How do you hold on to a protein surface where charged side chains sit right beside greasy ones? That is the problem posed by our target, a cupin domain-containing protein from Alphaproteobacteria. At this site, strands carrying arginines flank a loop that offers an aspartate, an isoleucine, a glycine and a proline. Our binder is an antibody Fv. Every structure and binding effect I describe is a computed prediction, and none has been measured.

Here is the target: MEFRRRTLDKGAAIGPHRIDHDEVYQVVTGEGEVTSDGVTRRVGAGTTVYLYSGASVGIAQRGTRPLALVVAYPLAAPVR

And here is the starting antibody: VH: QVQLQESGAEVMKPGASVKISCKATGYTSTNNDIEWMKQRPGGGLEYIGEIDIDDGSAYYNEKFKGKATFTADTSSNTAYMQLSSLTSEDSAVYYCARGDGVPEYWGQGTTLTVSS VL: DIELTQSPATLSVTPGDSVSLSCRASQSVDTGLHWYQQKSHEPPRLLIKYAKELESGIPSRFSGSGSGTDFTLSINSVETEDFGMYFCGQTWQKPSTFGGGTKLEIK

Predicted starting complex, target first:
Amino acid sequence: MEFRRRTLDKGAAIGPHRIDHDEVYQVVTGEGEVTSDGVTRRVGAGTTVYLYSGASVGIAQRGTRPLALVVAYPLAAPVR
Amino acid sequence: QVQLQESGAEVMKPGASVKISCKATGYTSTNNDIEWMKQRPGGGLEYIGEIDIDDGSAYYNEKFKGKATFTADTSSNTAYMQLSSLTSEDSAVYYCARGDGVPEYWGQGTTLTVSS
Amino acid sequence: DIELTQSPATLSVTPGDSVSLSCRASQSVDTGLHWYQQKSHEPPRLLIKYAKELESGIPSRFSGSGSGTDFTLSINSVETEDFGMYFCGQTWQKPSTFGGGTKLEIK
């Protein structure tokens, strides 16, 4: 399991990209919008989002504060 | 405000190793990744891979595994790419780049010449 | 890897002409396709991100369109500073890949 921190400053966004593993976003502070496969949902502090492998994922900061979140995903199994 | 400053041009002999630096200044809002690209004369751009400056995690394009090695110094906000076992095929301009999911800010490029 | 094919390889025009440059992906990249300009001995300059979003500081004569596999960069009324190389690049799926480029040159 890998955990990474991400912070989107006011007005920042990461556009659509395909994820290669399941991912969890845990919003720590701020507000934003997560778009997955064309469906957009508002997120805020305490929100947890589960995203499935192969999904189109984008995320945008909203509101007046930076959007801070933790991204968690499994490490790939060892391959010979 | 965001600037990437690469180390200067290098002339190297075959079989040597070289380390190229990329110092980032200015605040980036969403990611700590530095991406590396190669461009041979008259050729297109090739993505080598990327490194997160804060935790050192790296992704390598399979084509460059064993050729390129990324390191970073978080305190100086500097990424490094080492190229090993140099051949004439490694002669190129190397760019570092940064941005929010897309390479938006680019270094000035480091010209590497490998000659006997 | 996702291959990006640009056409034409060279486009010769007179300032004031309007032009379109094509980029075709070997499989869908959704909207994760970007356009760059590169002049001699300079790094690439991002023009359009995510197919159609104009980068800050880029003149409005540049525009992008498309999704999936077929993308177009349009330049309305080419100016003398627009001559150079144009590349598409995709960040939809790793490894990121770039097209071979289109040279925009003065006729």
């Amino acid at each position: 399991m890998e955990f990474r921190r991400r912070t989107l400053d006011k007005g920042a966004a990461i556009g659509p990209h395909r994820i290669d593993h399941d991912e969890v976003y845990q919003v720590v502070t701020g507000e934003g919008e997560v778009t997955s496969d064309g469906v957009t949902r508002r997120v805020g502090a305490g929100t947890t989002v589960y995203l499935y492998s192969g999904a189109s994922v984008g995320i945008a900061q909203r509101g007046t504060r930076p959007l801070a979140l933790v991204v968690a995903y499994p490490l790939a199994a060892p391959v010979r | 405000q965001v600037q990437l400053q690469e180390s200067g041009a290098e002339v190297m002999k075959p079989g040597a190793s070289v380390k190229i630096s990329c110092k980032a200044t200015g605040y980036t809002s969403t990611n700590n990744d530095i991406e590396w690209m190669k461009q041979r004369p008259g050729g297109g751009l090739e993505y080598i891979g990327e490194i997160d400056i804060d935790d050192g995690s790296a992704y390598y394009n399979e084509k460059f595994k064993g050729k390129a090695t990324f390191t970073a110094d978080t305190s100086s906000n500097t990424a490094y790419m080492q190229l090993s076992s140099l051949t004439s095929e490694d002669s190129a301009v190397y760019y570092c780049a940064r941005g929010d999911g897309v390479p938006e800010y680019w270094g000035q490029g480091t010209t590497l010449t490998v000659s006997s | 890897d996702i291959e990006l094919t640009q056409s034409p390889a060279t486009l010769s025009v007179t300032p004031g002409d309007s032009v379109s440059l094509s980029c075709r992906a070997s499989q869908s990249v959704d909207t994760g396709l970007h356009w760059y300009q590169q002049k001699s001995h300079e790094p690439p300059r991002l023009l359009i991100k995510y197919a159609k979003e104009l980068e800050s500081g880029i003149p409005s004569r540049f525009s992008g369109s498309g999704s999936g596999t077929d993308f177009t960069l349009s330049i309305n009324s080419v100016e003398t500073e627009d001559f150079g190389m144009y590349f598409c690049g995709q960040t939809w799926q790793k490894p990121s890949t770039f097209g071979g480029g289109t040279k925009l040159e003065i006729k």

Numbering runs sequentially along each chain, without an antibody scheme. At the outset, the heavy chain meets the target from R4 through I14, and the light chain covers G15 through R18, along with S56. Each design is made from the current lead, the best so far, and judged against it.

We begin with heavy-chain D52I and light-chain G32M. D52, in CDR-H2, forms a salt bridge with target R4, while G32, in CDR-L1, only grazes target P16. The calculation disfavors the pair. It finds no reliable placement for the antibody; losing the charge partner of R4 is a plausible cause, though the bulk of methionine could matter too.

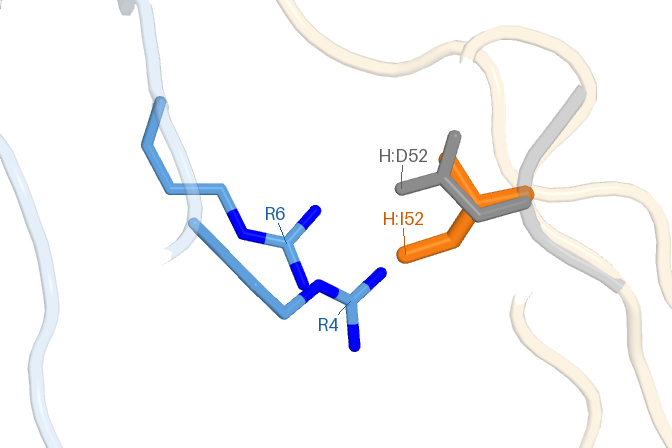
Heavy-chain D52I is overlaid on the earlier pose near target R4 and R6, with the old side chain gray, the new one orange and target residues blue. Here and below, any dashes link polar atoms that lie close in one sampled model; a bond that most other predictions lack is treated as absent in the text.

Now take heavy-chain D100L, in CDR-H3, where the aspartate just brushes target A12, A13 and I14. By the model, this design is more likely to bind. The leucine rests against A12 and I14, and heavy-chain S57 picks up a hydrogen bond to target R4. Presumably this nonpolar patch suits a hydrocarbon better than a carboxylate, which is costly to strip of water. D100L goes into the current lead.

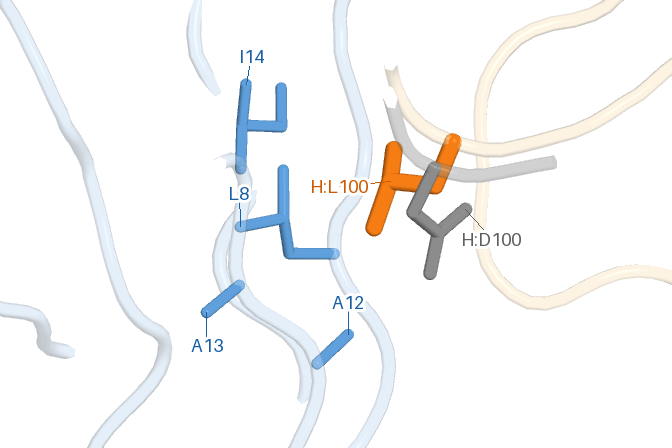
Heavy-chain D100L is shown with target L8, A12, A13 and I14.

Next we combine heavy-chain A58V with light-chain Y50R. A58, in CDR-H2, has no consistent contact with the target. Y50, in CDR-L2, lies against target G15 and P16 and hydrogen-bonds to the G15 backbone. The result is strongly disfavored by the calculation, with no dependable pose. I suspect the tyrosine's removal, but this pair cannot establish that.

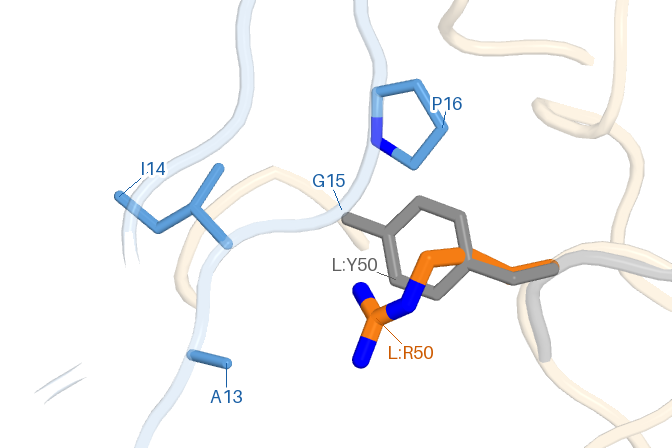
Light-chain Y50R is overlaid on the earlier pose beside target A13 through P16.

What about light-chain Y50V alone, replacing that same ring over target G15 and P16? The model rates it much less likely to bind and cannot settle on a complex. Here a single mutation is responsible. Glycine and proline offer a good surface for an aromatic ring, and valine probably fails because it has neither the ring's reach nor its hydroxyl.

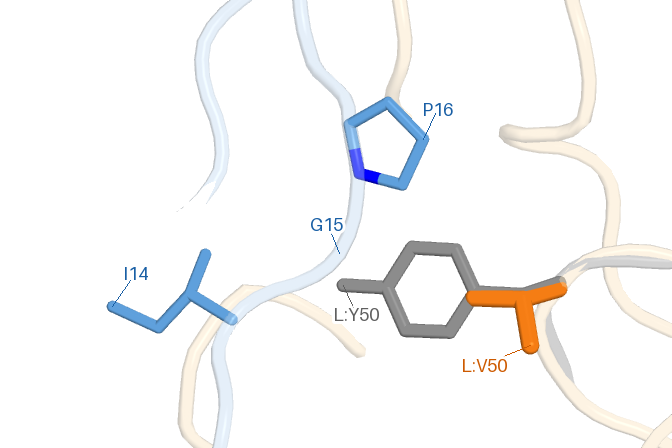
Light-chain Y50V is set on the earlier pose with target I14, G15 and P16.

Light-chain T91D changes a CDR-L3 threonine that skims target H17. The calculation disfavors it heavily. There is no trustworthy structure to inspect, but one reading is that a carboxylate here would be partly buried without a good partner.

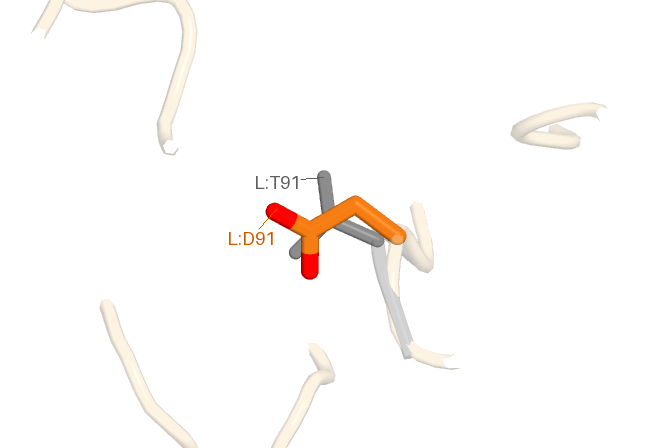
Light-chain T91D is overlaid on the earlier pose, with no target residue near enough to draw.

Over in CDR-L1, light-chain T31Y replaces a threonine at the fringe of target P16. This design is less likely to bind, by the model, and its pose is uncertain. The ring may be too large for the spot, although so faint an original contact explains little.

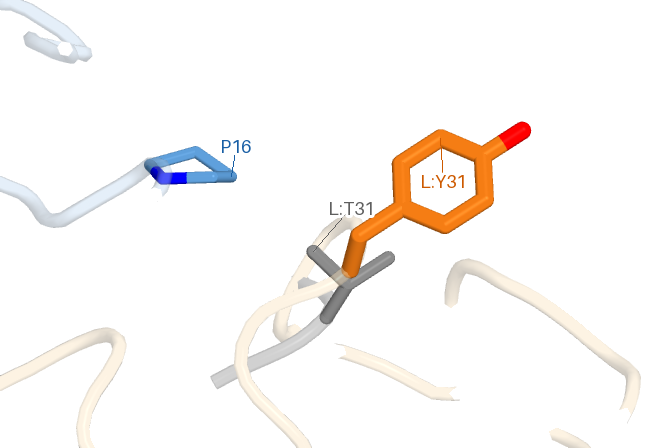
Light-chain T31Y appears with target P16.

Consider heavy-chain L100M with light-chain W92E. L100 sits on target A12 and I14. W92, in CDR-L3, spreads across target P16, H17, R18 and S56, and its backbone hydrogen-bonds to that of R18. Binding becomes far less likely in the model, and no convincing arrangement emerges. Glutamate might seem a natural partner for R18, but it probably cannot replace a broad aromatic surface. The methionine's share is unknown.

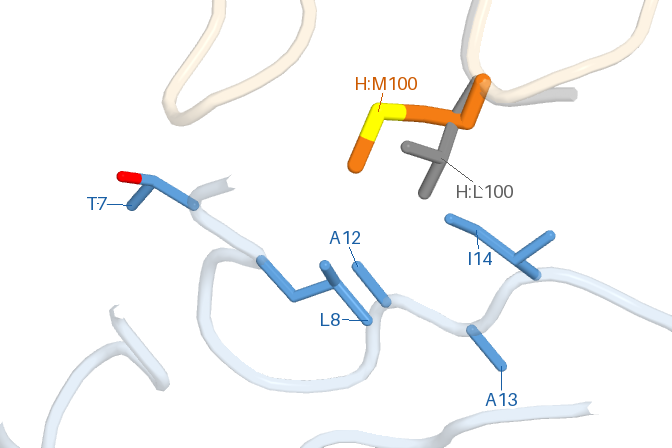
Heavy-chain L100M is placed on the earlier pose among target T7, L8 and A12 through I14.

Another pairing is heavy-chain S29K with light-chain Y50H. S29, in CDR-H1, lightly touches target T7 and D9, and Y50 is our ring on target G15 and P16. This is disfavored by a wide margin in the calculation, leaving the pose unresolved. Histidine is aromatic, yet it may be too short to reproduce tyrosine's hydrogen bond. Lysine also brings positive charge toward an arginine-rich site, so either could contribute.

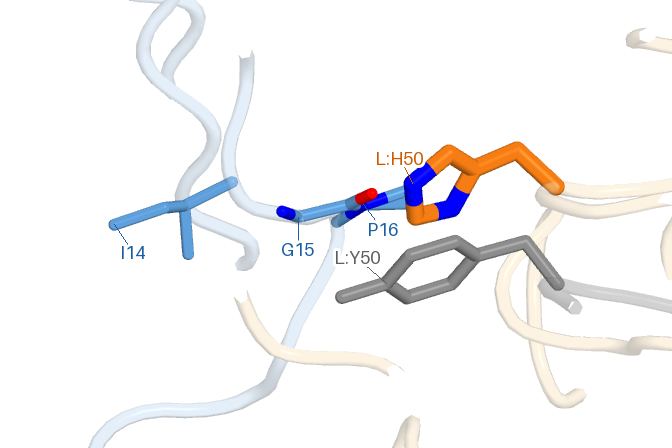
Light-chain Y50H is drawn beside target I14, G15 and P16.

Let us turn to heavy-chain D33G/L100F. D33, in CDR-H1, makes salt bridges to target R4 and R6, and L100 covers target A12 and I14. The calculation strongly disfavors this design and offers no reliable complex. Glycine takes away the arginines' charge partner, while phenylalanine may crowd the loop, and we cannot separate those effects.

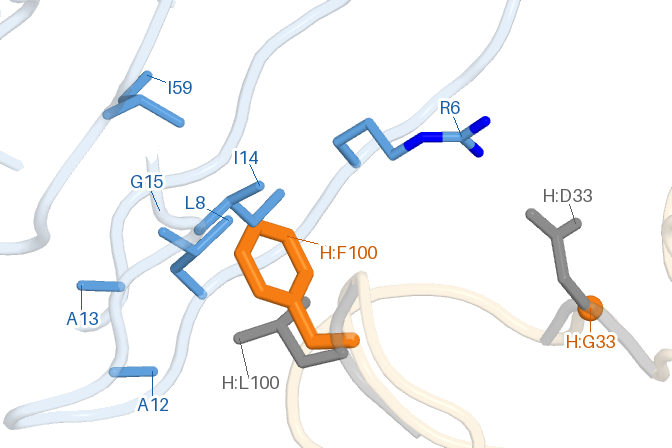
Heavy-chain D33G/L100F is overlaid on the earlier pose near target R6, L8, A12 through G15, and I59.

Now we try heavy-chain S29Y with light-chain W92Y. Recall that the serine grazes target T7 and D9, while the tryptophan spans target P16, H17, R18 and S56. The model finds this design far more likely to bind. Y92 keeps the tryptophan's contacts, including the backbone hydrogen bond, Y29 leans on D9, and light-chain D30 gains a hydrogen bond to S56. Perhaps the smaller ring lets the light chain settle more closely, or perhaps the added heavy-chain contact matters more. Both mutations join the current lead.

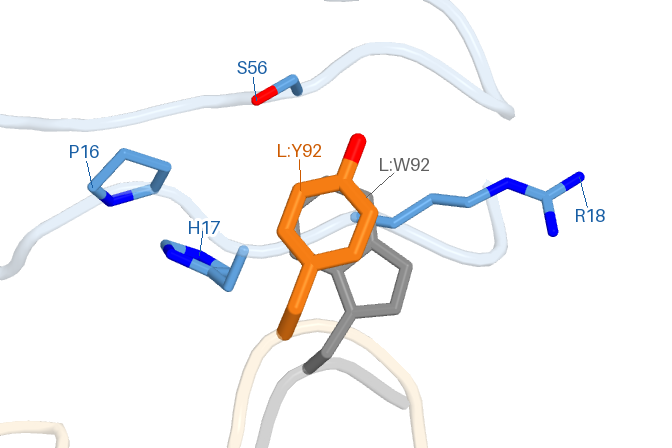
Light-chain W92Y is shown against target P16, H17, R18 and S56.

From there we make heavy-chain G101F and light-chain Y92S. The glycine, in CDR-H3, is in marginal contact with target I14, and the tyrosine covers the patch from P16 to R18, plus S56. The pair is sharply disfavored by the calculation, with no clear binding mode. Serine could still offer a backbone hydrogen bond, so lost ring packing is a likelier explanation, along with possible crowding by phenylalanine.

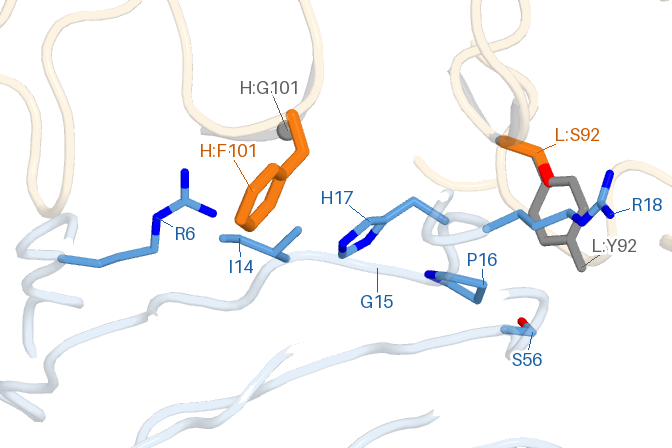
Light-chain Y92S and heavy-chain G101F are set on the earlier pose with target R6, I14 through R18, and S56.

Light-chain T31V/Y50I alters the neighbors of target P16: the threonine that brushes it, and the tyrosine that lies on it and bonds to G15. By the model, this antibody is much less likely to bind. No pose is credible, but the result echoes Y50V, suggesting that hydrophobicity alone is insufficient at position 50.

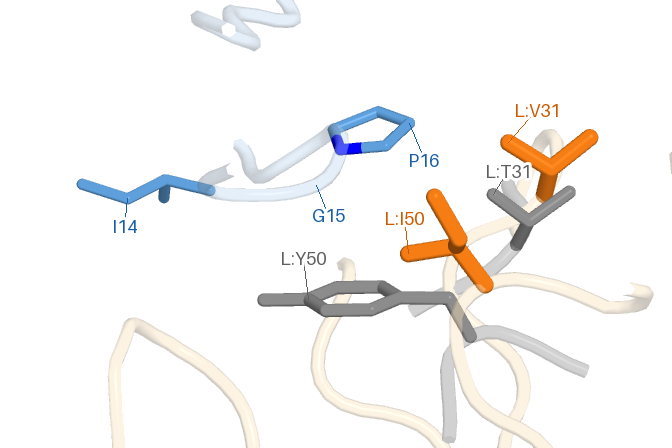
Light-chain T31V/Y50I appears with target I14, G15 and P16.

Suppose we pair heavy-chain L100Y with light-chain Y50K. In the current lead, the leucine rests on target I14, and the tyrosine still holds G15 and P16. The calculation disfavors this strongly and leaves the geometry in doubt. A flexible, charged lysine is probably a poor substitute for a flat ring, so we learn little about tyrosine at position 100.

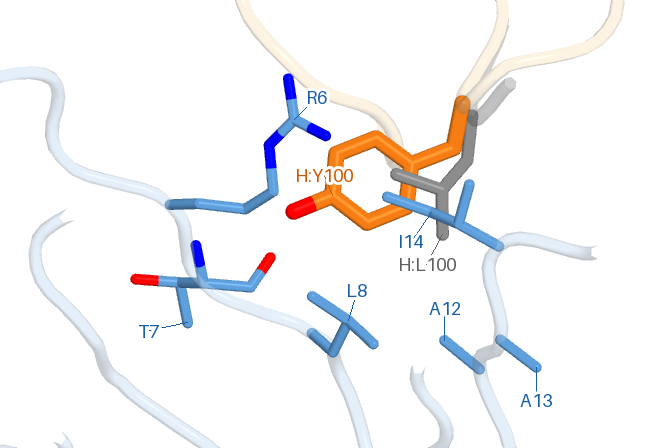
Heavy-chain L100Y is overlaid on the earlier pose among target R6 through L8 and A12 through I14.

Heavy-chain D52I/L100T changes the aspartate paired with target R4 and the leucine against target I14. It comes out far less likely to bind in the model. This time we can inspect a complex: I52 still touches R4 and T100 still touches I14, but the salt bridge from position 52 is gone, and heavy-chain Y29 loses target D9. Touching the same residues is apparently not enough. The missing charge and the smaller, more polar threonine may both cost something.

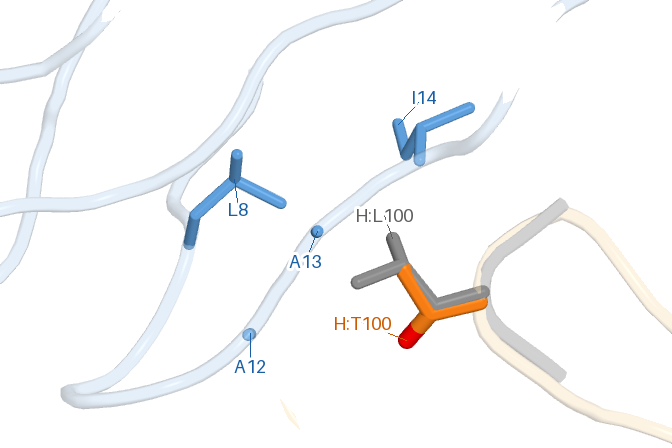
Heavy-chain L100T is drawn with target L8, A12, A13 and I14.

Next come heavy-chain N32Y and light-chain Q93E. N32, in CDR-H1, has no lasting target contact, while Q93, in CDR-L3, hydrogen-bonds to target R18. The calculation favors this design. E93 now forms a salt bridge with R18, and Y32 lies against target D9 and hydrogen-bonds to it. Nearby heavy-chain contacts shift too: N31 engages target T7 and D9, Y29 leaves D9, and D33 pairs with R6 in place of R4. The new charge pair and the grip on D9 are both plausible contributors, and we carry both mutations into the current lead.

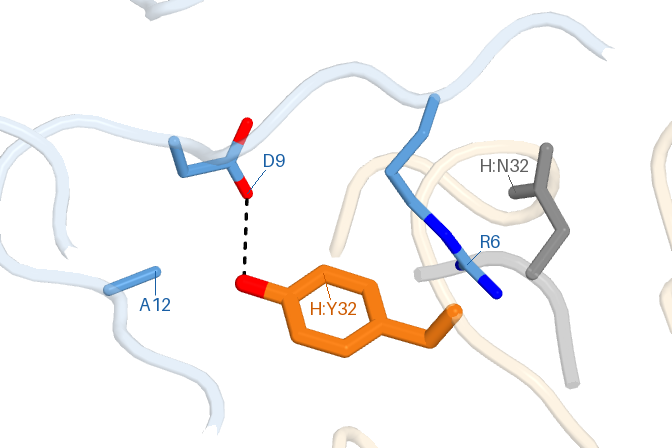
Heavy-chain N32Y is shown near target R6, D9 and A12, with the old binder laid onto the new pose.

Now consider heavy-chain S57D with light-chain Y92W. S57, in CDR-H2, only just reaches target R4, and Y92 covers target P16, H17, R18 and S56. The model judges this less likely to bind. Tryptophan retains the tyrosine's contacts, and D57 gains a salt bridge to R4, but it also approaches target E2, where repulsion may offset the gain. Meanwhile, hydrogen bonding to target D9 passes from heavy-chain N31 and Y32 to T28, Y29 and T30.

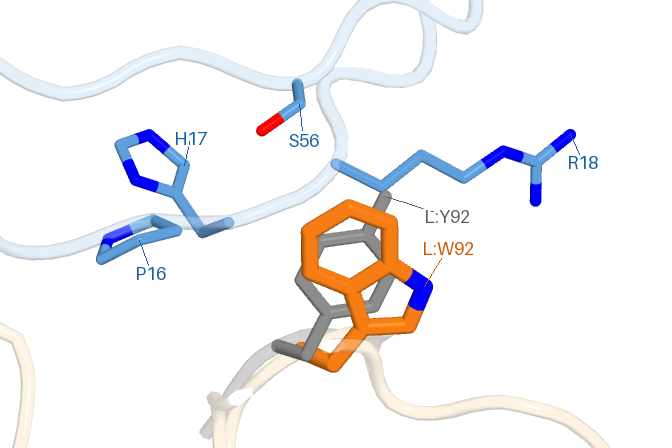
Light-chain Y92W appears against target P16, H17, R18 and S56.

Heavy-chain S57D can also be paired with light-chain T31V, replacing light contacts with target R4 and P16, respectively. This combination is disfavored by the calculation. V31 settles against P16, and D57 again bridges to R4 while sitting near target E2, but heavy-chain N31 and Y32 lose their hydrogen bonds to target D9. Both designs containing S57D show this pattern, which casts suspicion on the extra acid, although it is never tested alone.

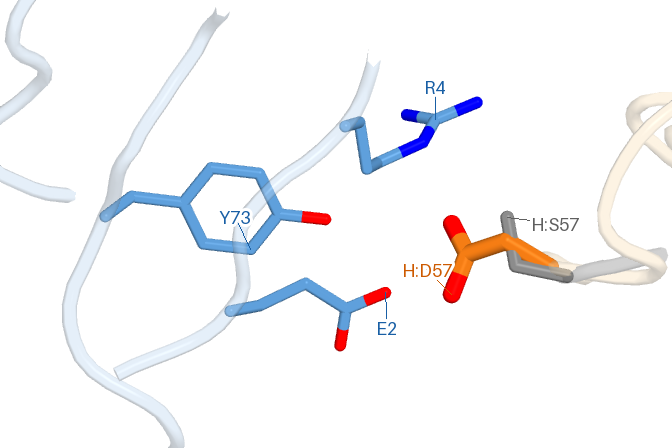
Heavy-chain S57D is shown with target E2, R4 and Y73.

So the best design overall carries heavy-chain S29Y/N32Y/D100L and light-chain W92Y/Q93E. By the model, it is far more likely to bind than the starting antibody, and its interface is predicted with confidence.

Here is its sequence: VH: QVQLQESGAEVMKPGASVKISCKATGYTYTNYDIEWMKQRPGGGLEYIGEIDIDDGSAYYNEKFKGKATFTADTSSNTAYMQLSSLTSEDSAVYYCARGLGVPEYWGQGTTLTVSS VL: DIELTQSPATLSVTPGDSVSLSCRASQSVDTGLHWYQQKSHEPPRLLIKYAKELESGIPSRFSGSGSGTDFTLSINSVETEDFGMYFCGQTYEKPSTFGGGTKLEIK

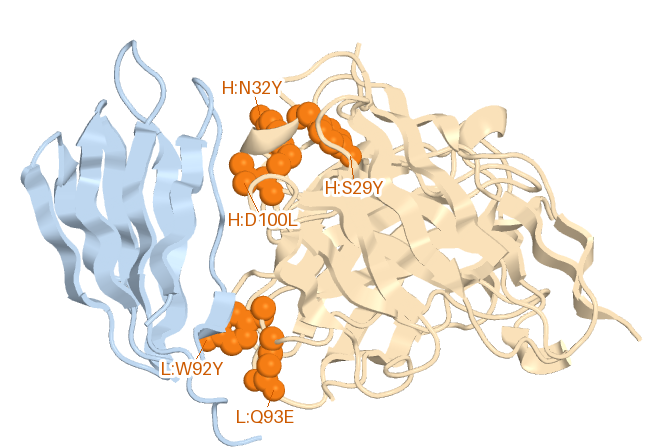
The whole final complex has the target in pale blue and the binder in pale orange, with side chains that differ from the start as orange spheres.

What, then, does this target want from a binder? The predictions favor acids placed at its arginines: heavy-chain D52 at R4, heavy-chain D33 at R6, and light-chain E93 at R18. Heavy-chain D55 also pairs with R4, though it lies near target E2. Along the loop, they favor a nonpolar leucine at heavy-chain 100 against target I14, the only gain traced to a single mutation, and hydrogen-bonding side chains, heavy-chain N31 and Y32, at target D9. Heavy-chain Y29 ends without a steady contact, so its value is uncertain.

Around target P16, the predictions favor aromatic rings: tyrosine at light-chain 50, which also bonds to the G15 backbone, and a ring at light-chain 92, tyrosine in the best design. They argue against giving up either ring or stripping the acids from heavy-chain 33 and 52, although much of that evidence comes from paired mutations. They also discourage a bulky ring at light-chain 31, an acid at light-chain 91 and, more tentatively, another acid at heavy-chain 57, where reaching R4 also means approaching E2.